# A minibinder for Rho guanine nucleotide exchange factor 17-like

A tryptophan on a valine-rich sheet marked this site on Rho guanine nucleotide exchange factor 17-like, from Amniota. Nothing here rests on measurement: every structure and every effect on binding was predicted.

Target sequence: MVAVGGKLWCGCQNRIVILKTSTLLQEHTFLVGQDSHRSVTCLVTSSVGIWVTLQGSAQVRLYHPASYDQLAEVDVTPPVHKMLA

Starting binder, 77 residues: SNLSKKVIALDFIRMLRRMIRESKALSSRQKRSYNRTLDRIERRVRKAPAKDYAFFKRVKSELASIFRAIVRAAASH

Folding the sequences together gives this model.
């Protein structure tokens, strides 16, 4: 859970739930992964936005703090020499 | 995304420094070693031409390796 711009960002399974800090009411929710078995493990604020990590996921994603758009994605899988199709 | 590769790389480095700082699994010596590595990478990133896509691909791989090491240490602790 992290506070950004009057909102709380909460990880819930493969979703982010946005609460207003003033009311604690849910304002918005969005998916940060397609696999519901991979939960949000870390939320890291930066000067640009919020980096989101998922358990066992190959990607780390950066989201805009106001629009919730995905701004960037970094692939963190190990190199796979013998497994490429 | 409309963000440049350089901006993304620098912001990801900032994320890694925060993860290192807050790690309970890394020793102080390991934290200093990772931060020195990030210092070297950051200097290279700041000097690179914005359109040197091969360079940023290599940087992304280097940063991903550091990310995996931090996560692995936390999982083992």
């Amino acid at each position: 859970m992290v506070a950004v711009g009057g909102k709380l960002w909460c990880g819930c399974q493969n979703r982010i739930v946005i609460l207003k800090t003033s009311t604690l009411l849910q304002e918005h929710t969005f998916l940060v992964g397609q696999d519901s078995h991979r939960s949000v493990t870390c939320l890291v604020t930066s000067s640009v936005g919020i980096w989101v990590t998922l358990q066992g996921s190959a990607q780390v994603r950066l989201y805009h703090p106001a629009s919730y758009d995905q701004l960037a994605e970094v692939d963190v899988t190990p190199p796979v020499h013998k497994m490429l199709a | 995304s409309n963000l440049s590769k350089k901006v993304i790389a620098l912001d990801f480095i900032r994320m890694l420094r925060r993860m290192i700082r807050e790690s309970k699994a890394l020793s102080s010596r390991q934290k200093r070693s990772y931060n020195r590595t990030l210092d070297r990478i950051e200097r290279r990133v700041r000097k690179a031409p914005a359109k040197d896509y091969a360079f940023f691909k290599r940087v992304k791989s280097e940063l991903a390796s550091i990310f995996r090491a931090i996560v692995r240490a936390a999982a083992s602790h």

The binder lay across the tryptophan, target W51, and its surroundings, mainly through helices 1 and 3. Each mutant was made from and compared with the parent sequence, the best design up to that point.

## F12K

Binder F12, on helix 1, rested against target W51, V60 and V74. The lysine mutant was classified as strongly affinity-reducing in the prediction. No reliable binding pose emerged, probably because a charged amine was poorly suited to this nonpolar patch.

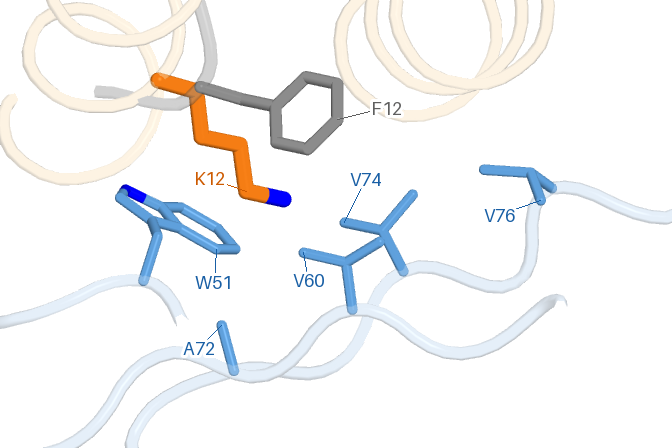
F12K near target W51, V60 and V74, with the old side chain gray, the new one orange and target residues blue. These views use one predicted model apiece and draw its polar contacts as dashes; the text goes by what most predictions agree on, which may be fewer bonds.

## F12E/A64M

Binder F12 covered the patch beside target W51, while A64 on helix 3 touched target V76. The double mutant was predicted to bind far more loosely than the parent sequence. Its placement was uncertain. Burying a carboxylate was a plausible cost, though methionine might also have crowded V76.

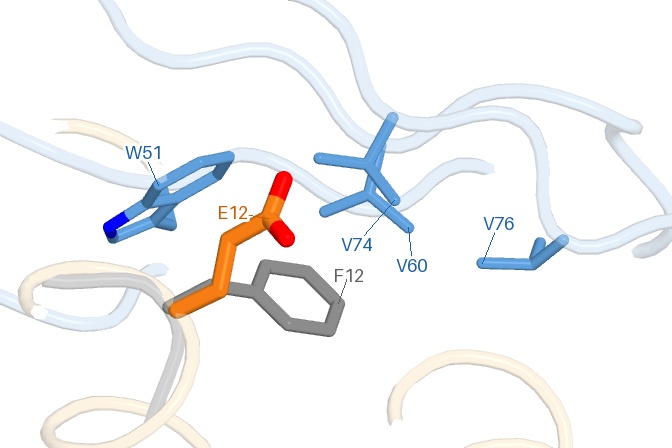
F12E near target W51, V60 and V74, with the mutant overlaid on the parent's pose.

## F12W/M15Q

Binder F12 and M15 shared target W51 and V60, and M15 also reached V44. With both swaps installed, the binder proved far inferior in the prediction. It found no dependable pose. Tryptophan may have been too bulky, or glutamine too polar for these surroundings.

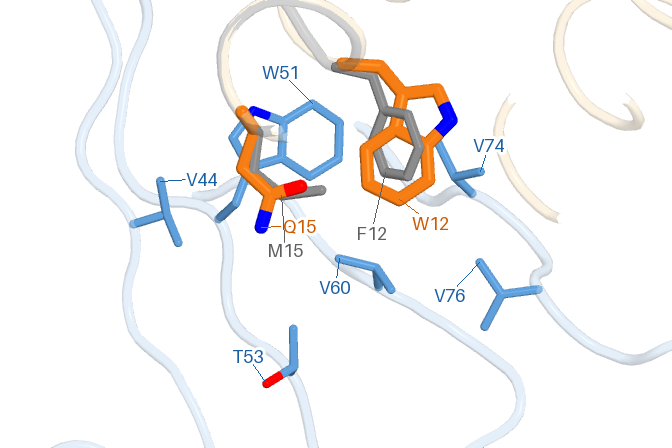
F12W/M15Q near target V44, W51 and V60, with the mutant overlaid on the parent's pose.

## S1L/M15I

The binder's terminal S1 touched target L71, and M15 lay against V44, W51 and V60. Introducing these swaps gave much looser predicted binding. L1 only grazed L71, and I15 kept V44 and W51 but missed V60. Binder F12 also lost V60, and R18 lost V44. Branched isoleucine may have fitted less well than flexible methionine, although its effect was not isolated.

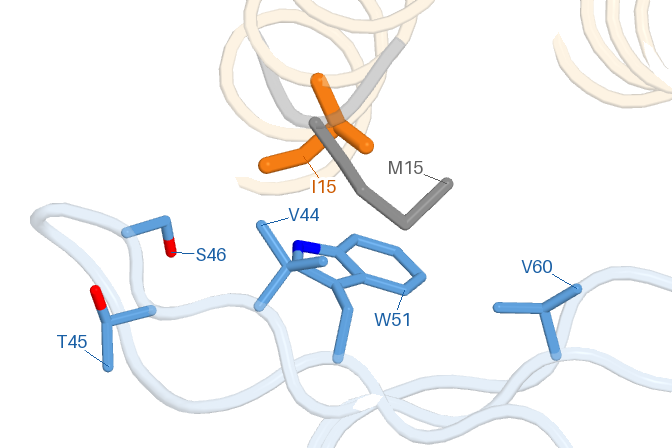
M15I near target V44, W51 and V60.

## D11V

Binder D11, on helix 1, hydrogen-bonded to target S46 and W51 and lay against V48. The valine mutant was classed as sharply reducing predicted affinity. V11 touched V48 and W51, and its backbone hydrogen-bonded to W51, but the side-chain hydrogen bonds were gone. Nonpolar contact apparently could not replace the carboxylate's pairing with the serine hydroxyl and indole NH.

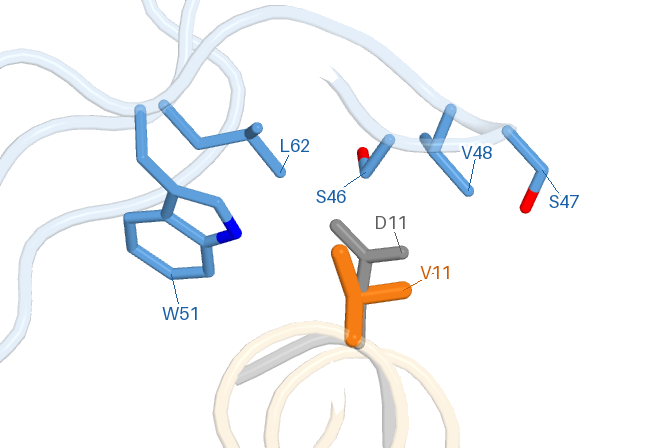
D11V near target S46, V48 and W51.

## K60Q

Binder K60, on helix 3, leaned on target V74. The resulting mutant was predicted to be a tighter binder than the parent sequence. Q60 touched the same valine, so the contacts did not explain the gain; a neutral amide may have sat more comfortably than a positive charge beside this nonpolar residue. K60Q was carried forward.

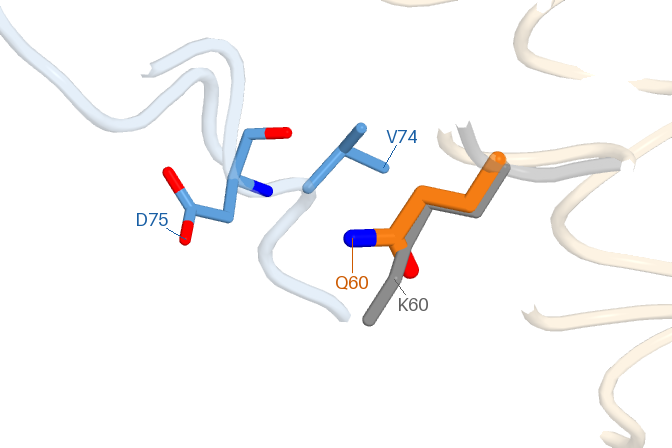
K60Q near target V74 and D75.

## V7Y/R68M

Binder V7 only brushed target V48, whereas R68 hydrogen-bonded to the backbone of V76 and T77 and lay against T77 and P78. With these swaps in place, the modelled binder was far inferior. Y7 settled against V48, and M68 touched only V76. Binder D11, R14 and M19 gained contacts with target V48, S47 and V44, respectively, while M15 lost V60. Giving up the hydrogen bonds to the target loop was a likely cost, though tyrosine could also have shifted helix 1.

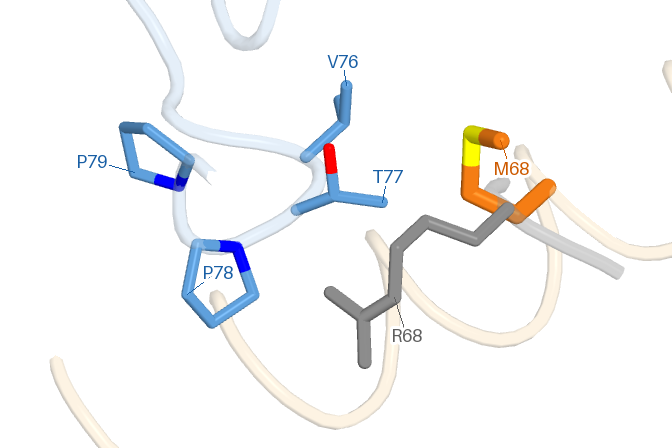
R68M near target V76, T77 and P78.

## I8F/R68W

Binder I8 touched target A72, and R68 held the backbone of the V76–T77 loop. Introducing both aromatics loosened predicted binding greatly. F8 reached W51, A72 and V74, while W68 touched S57, A58, V76 and P78 and kept a hydrogen bond to the V76 backbone. Binder R14 gained target S46, and L3 lost L71. The broader contacts did not account for the loss, and either ring might have strained the fit.

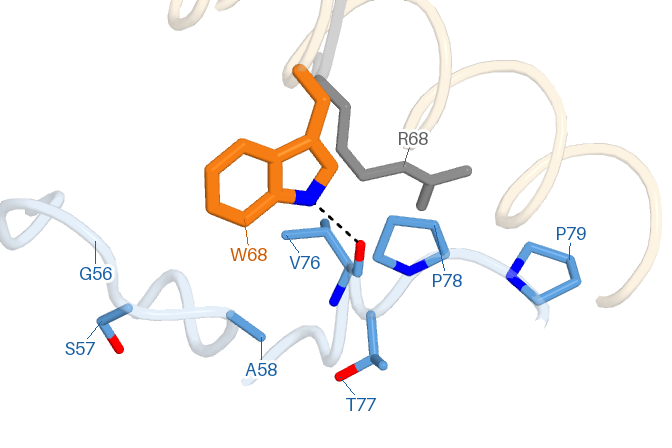
R68W near target S57, A58, V76 and P78.

## D11N/F12W

Binder D11 hydrogen-bonded to target S46 and W51, and F12 sat against W51, V60 and V74. This mutant fell into the strongly affinity-reducing class of predictions. It could not be placed with confidence. Both mutants containing W12 had now lost their pose, suggesting an oversized ring, but asparagine could also have weakened the hydrogen bonds at position 11.

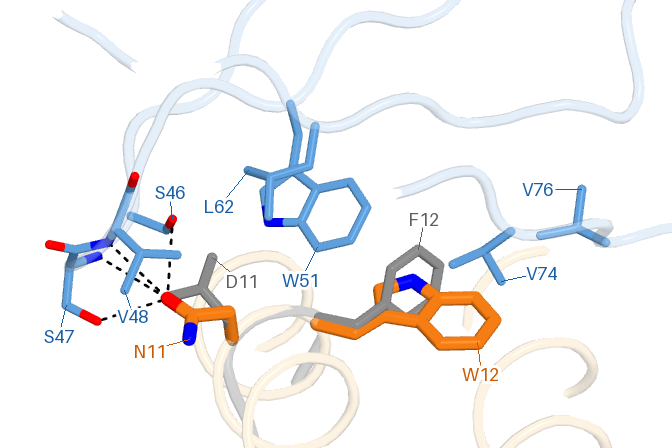
D11N/F12W near target S46, W51 and V74, with the mutant overlaid on the parent's pose.

## R14F/R18E

On helix 1, binder R14 hydrogen-bonded to target S47, while R18 hydrogen-bonded to T45 and touched V44. The double mutant was modelled as a tighter binder than the parent sequence. Those hydrogen bonds disappeared: F14 rested on S46, and E18 kept V44. The backbone of binder D11 gained a hydrogen bond to W51. Helix 1 may have seated better without the long, positive arginines, though neither swap could be credited alone. Both were carried forward.

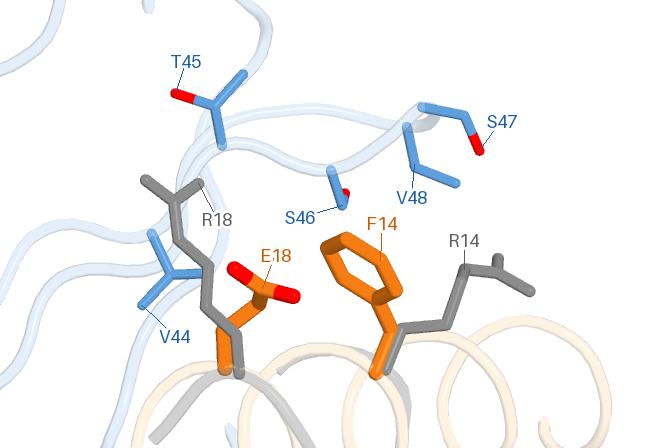
R14F/R18E near target V44, T45, S46 and S47.

## D11Y

Binder D11 now hydrogen-bonded to target S46 and W51 through its side chain and to W51 through its backbone, besides touching V48 and W51. With tyrosine installed, the binder proved much poorer in the prediction. Y11 still lay against V48 and W51 but made none of those hydrogen bonds. Its hydroxyl probably sat too far out to stand in for the compact carboxylate.

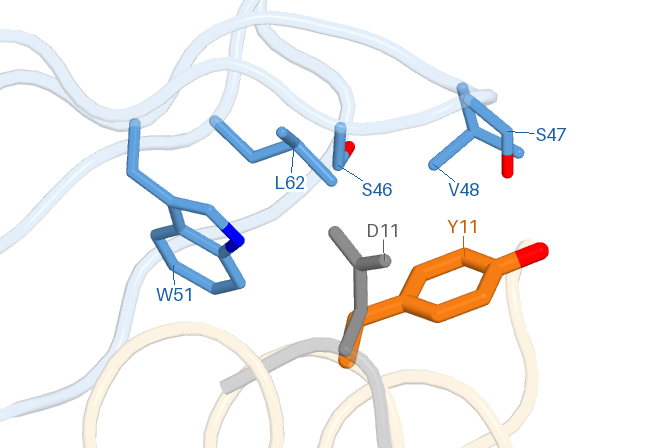
D11Y near target S46, V48 and W51.

## L3S/F67L

Binder L3 skimmed target V48, L62 and L71, while F67 on helix 3 covered T53, V60 and V76. Introducing the pair gave far looser computed binding. S3 only grazed L71, L67 retained just V76, and binder D11 lost its backbone hydrogen bond to W51. Since L3 had been peripheral, the likelier cause was that leucine could not span the surface covered by the ring.

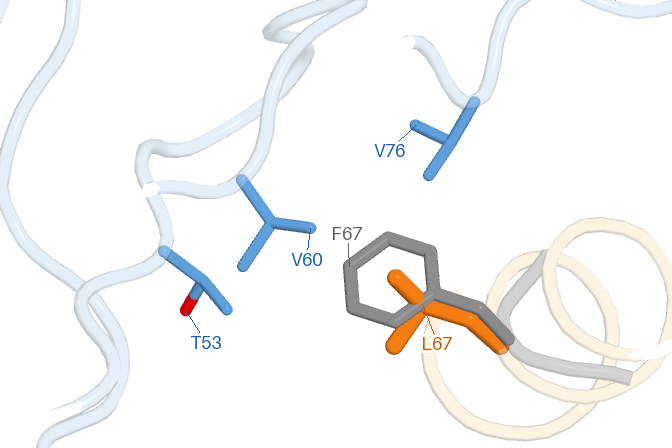
F67L near target T53, V60 and V76.

## F12M/E18W

Binder F12 contacted target W51, V60 and V74, and E18 touched V44. The mutant was classified as roughly affinity-neutral in the prediction. M12 kept W51 and V74, but both it and binder M15 lost V60, while W18 covered C42 as well as V44. Flexible, nonpolar methionine seemed a workable substitute, although W18 might have offset a cost. The parent sequence was retained.

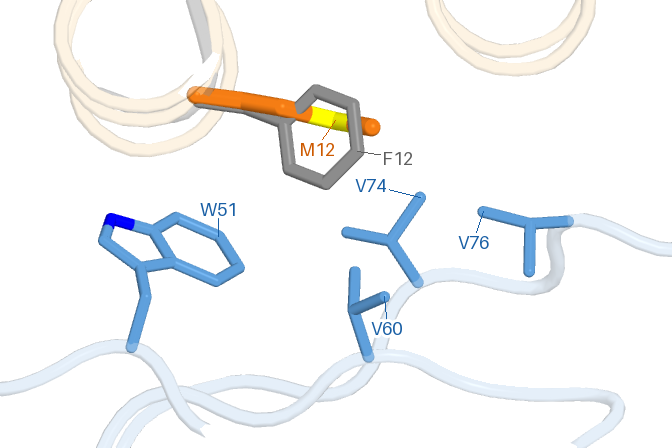
F12M near target W51, V60 and V74.

## F14Y/Q60S

Binder F14 rested on target S46, and Q60 on V74. The resulting mutant was expected to bind about as tightly as the parent sequence. Y14 kept S46, while S60 scarcely reached V74. Both positions seemed tolerant, and close contact with V74 was perhaps not what mattered at binder position 60. Neither swap was kept.

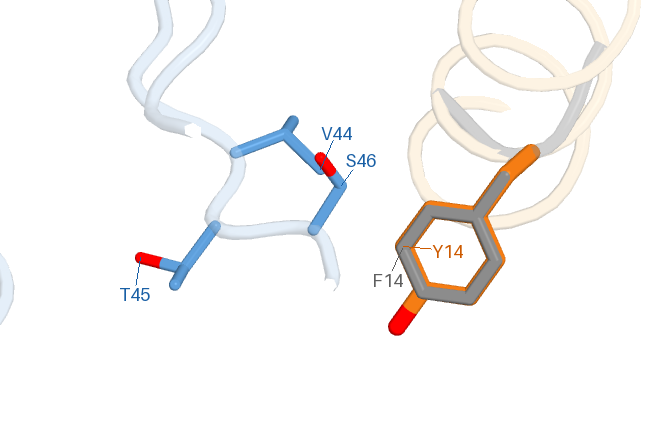
F14Y near target V44, T45 and S46.

## F12K/M15L

Binder F12 and M15 together covered target V44, W51, V60 and V74. With these swaps installed, the binder was predicted to be far inferior. No trustworthy pose was found. F12K alone had done the same in the starting design, so the charge probably sufficed, and little could be learned about leucine.

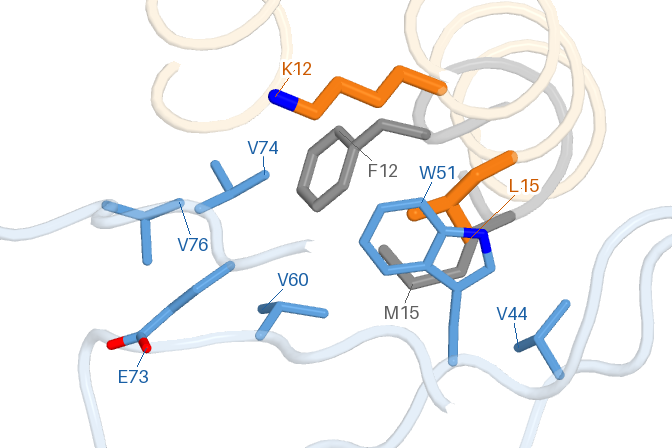
F12K/M15L near target V44, W51, V60 and V74.

## D11L/Q60V

Binder D11 supplied hydrogen bonds to target S46 and W51, and Q60 touched V74. Introducing the two nonpolar residues gave much looser modelled binding. L11 kept contact with V48 and W51 and the backbone hydrogen bond to W51, but lost the side-chain bonds; V60 of the binder hardly met target V74. The resemblance to D11V pointed to the missing carboxylate, without clearing Q60V.

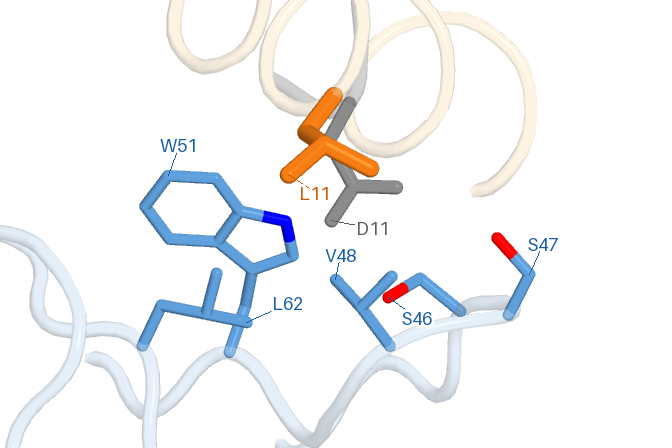
D11L near target S46, V48 and W51.

## Q60Y/R68W

Binder Q60 touched target V74, while R68 hydrogen-bonded to the V76 and T77 backbone and lay against T77 and P78. The prediction classed this mutant as about affinity-neutral. Y60 kept V74, and W68 again touched S57, A58, V76 and P78 while hydrogen-bonding to the V76 backbone. Tryptophan thus seemed able to replace arginine, which cast suspicion on I8F in the earlier pairing, although the parent sequences differed. Neither swap was carried forward.

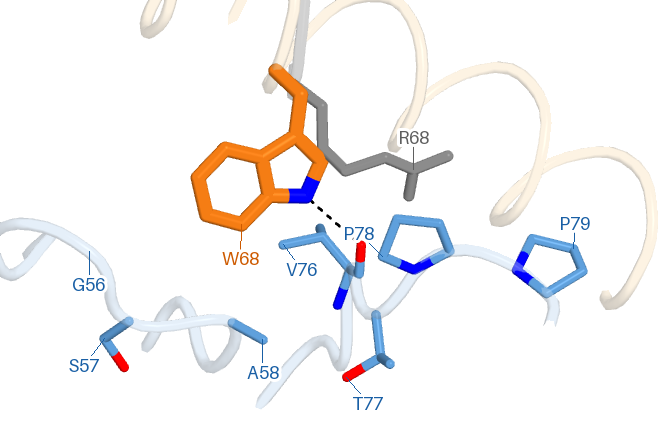
R68W near target S57, A58, V76 and P78.

## The final design and what the target wants

The best design carried R14F/R18E/K60Q. It had a confidently modelled interface and was predicted to bind far better than the starting binder.

Final sequence: SNLSKKVIALDFIFMLREMIRESKALSSRQKRSYNRTLDRIERRVRKAPAKDYAFFKRVQSELASIFRAIVRAAASH

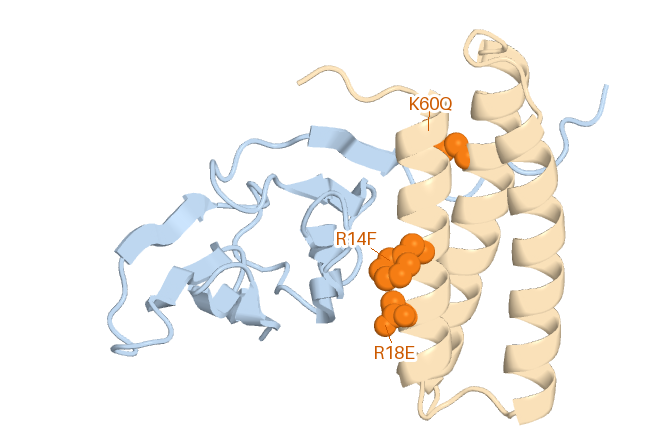
The final complex, with the target pale blue, the binder pale orange and the side chains changed from the start as orange spheres.

The predictions favored a nonpolar core formed by binder F12, M15 and F67 over target V44, W51, T53, V60, V74 and V76. Position 12 suited phenylalanine, or possibly methionine, while every mutant with a charge or tryptophan there lost its pose. Methionine at 15 and phenylalanine at 67 looked worth keeping, as did I8 and A64, though these were only changed alongside other swaps.

Beside that core, the predictions favored aspartate at binder position 11, hydrogen-bonded to target S46 and W51; valine, tyrosine and leucine seemed poor substitutes. Position 68 appeared to need a hydrogen-bond donor for the target V76 backbone, either arginine or tryptophan.

At the rim, they favored an aromatic residue at binder position 14, glutamate or perhaps tryptophan at 18, and a neutral polar residue at 60, in place of the original positive charges. Adding nonpolar contact at the expense of the core's fit or the hydrogen bonds at 11 and 68 was the trade to avoid.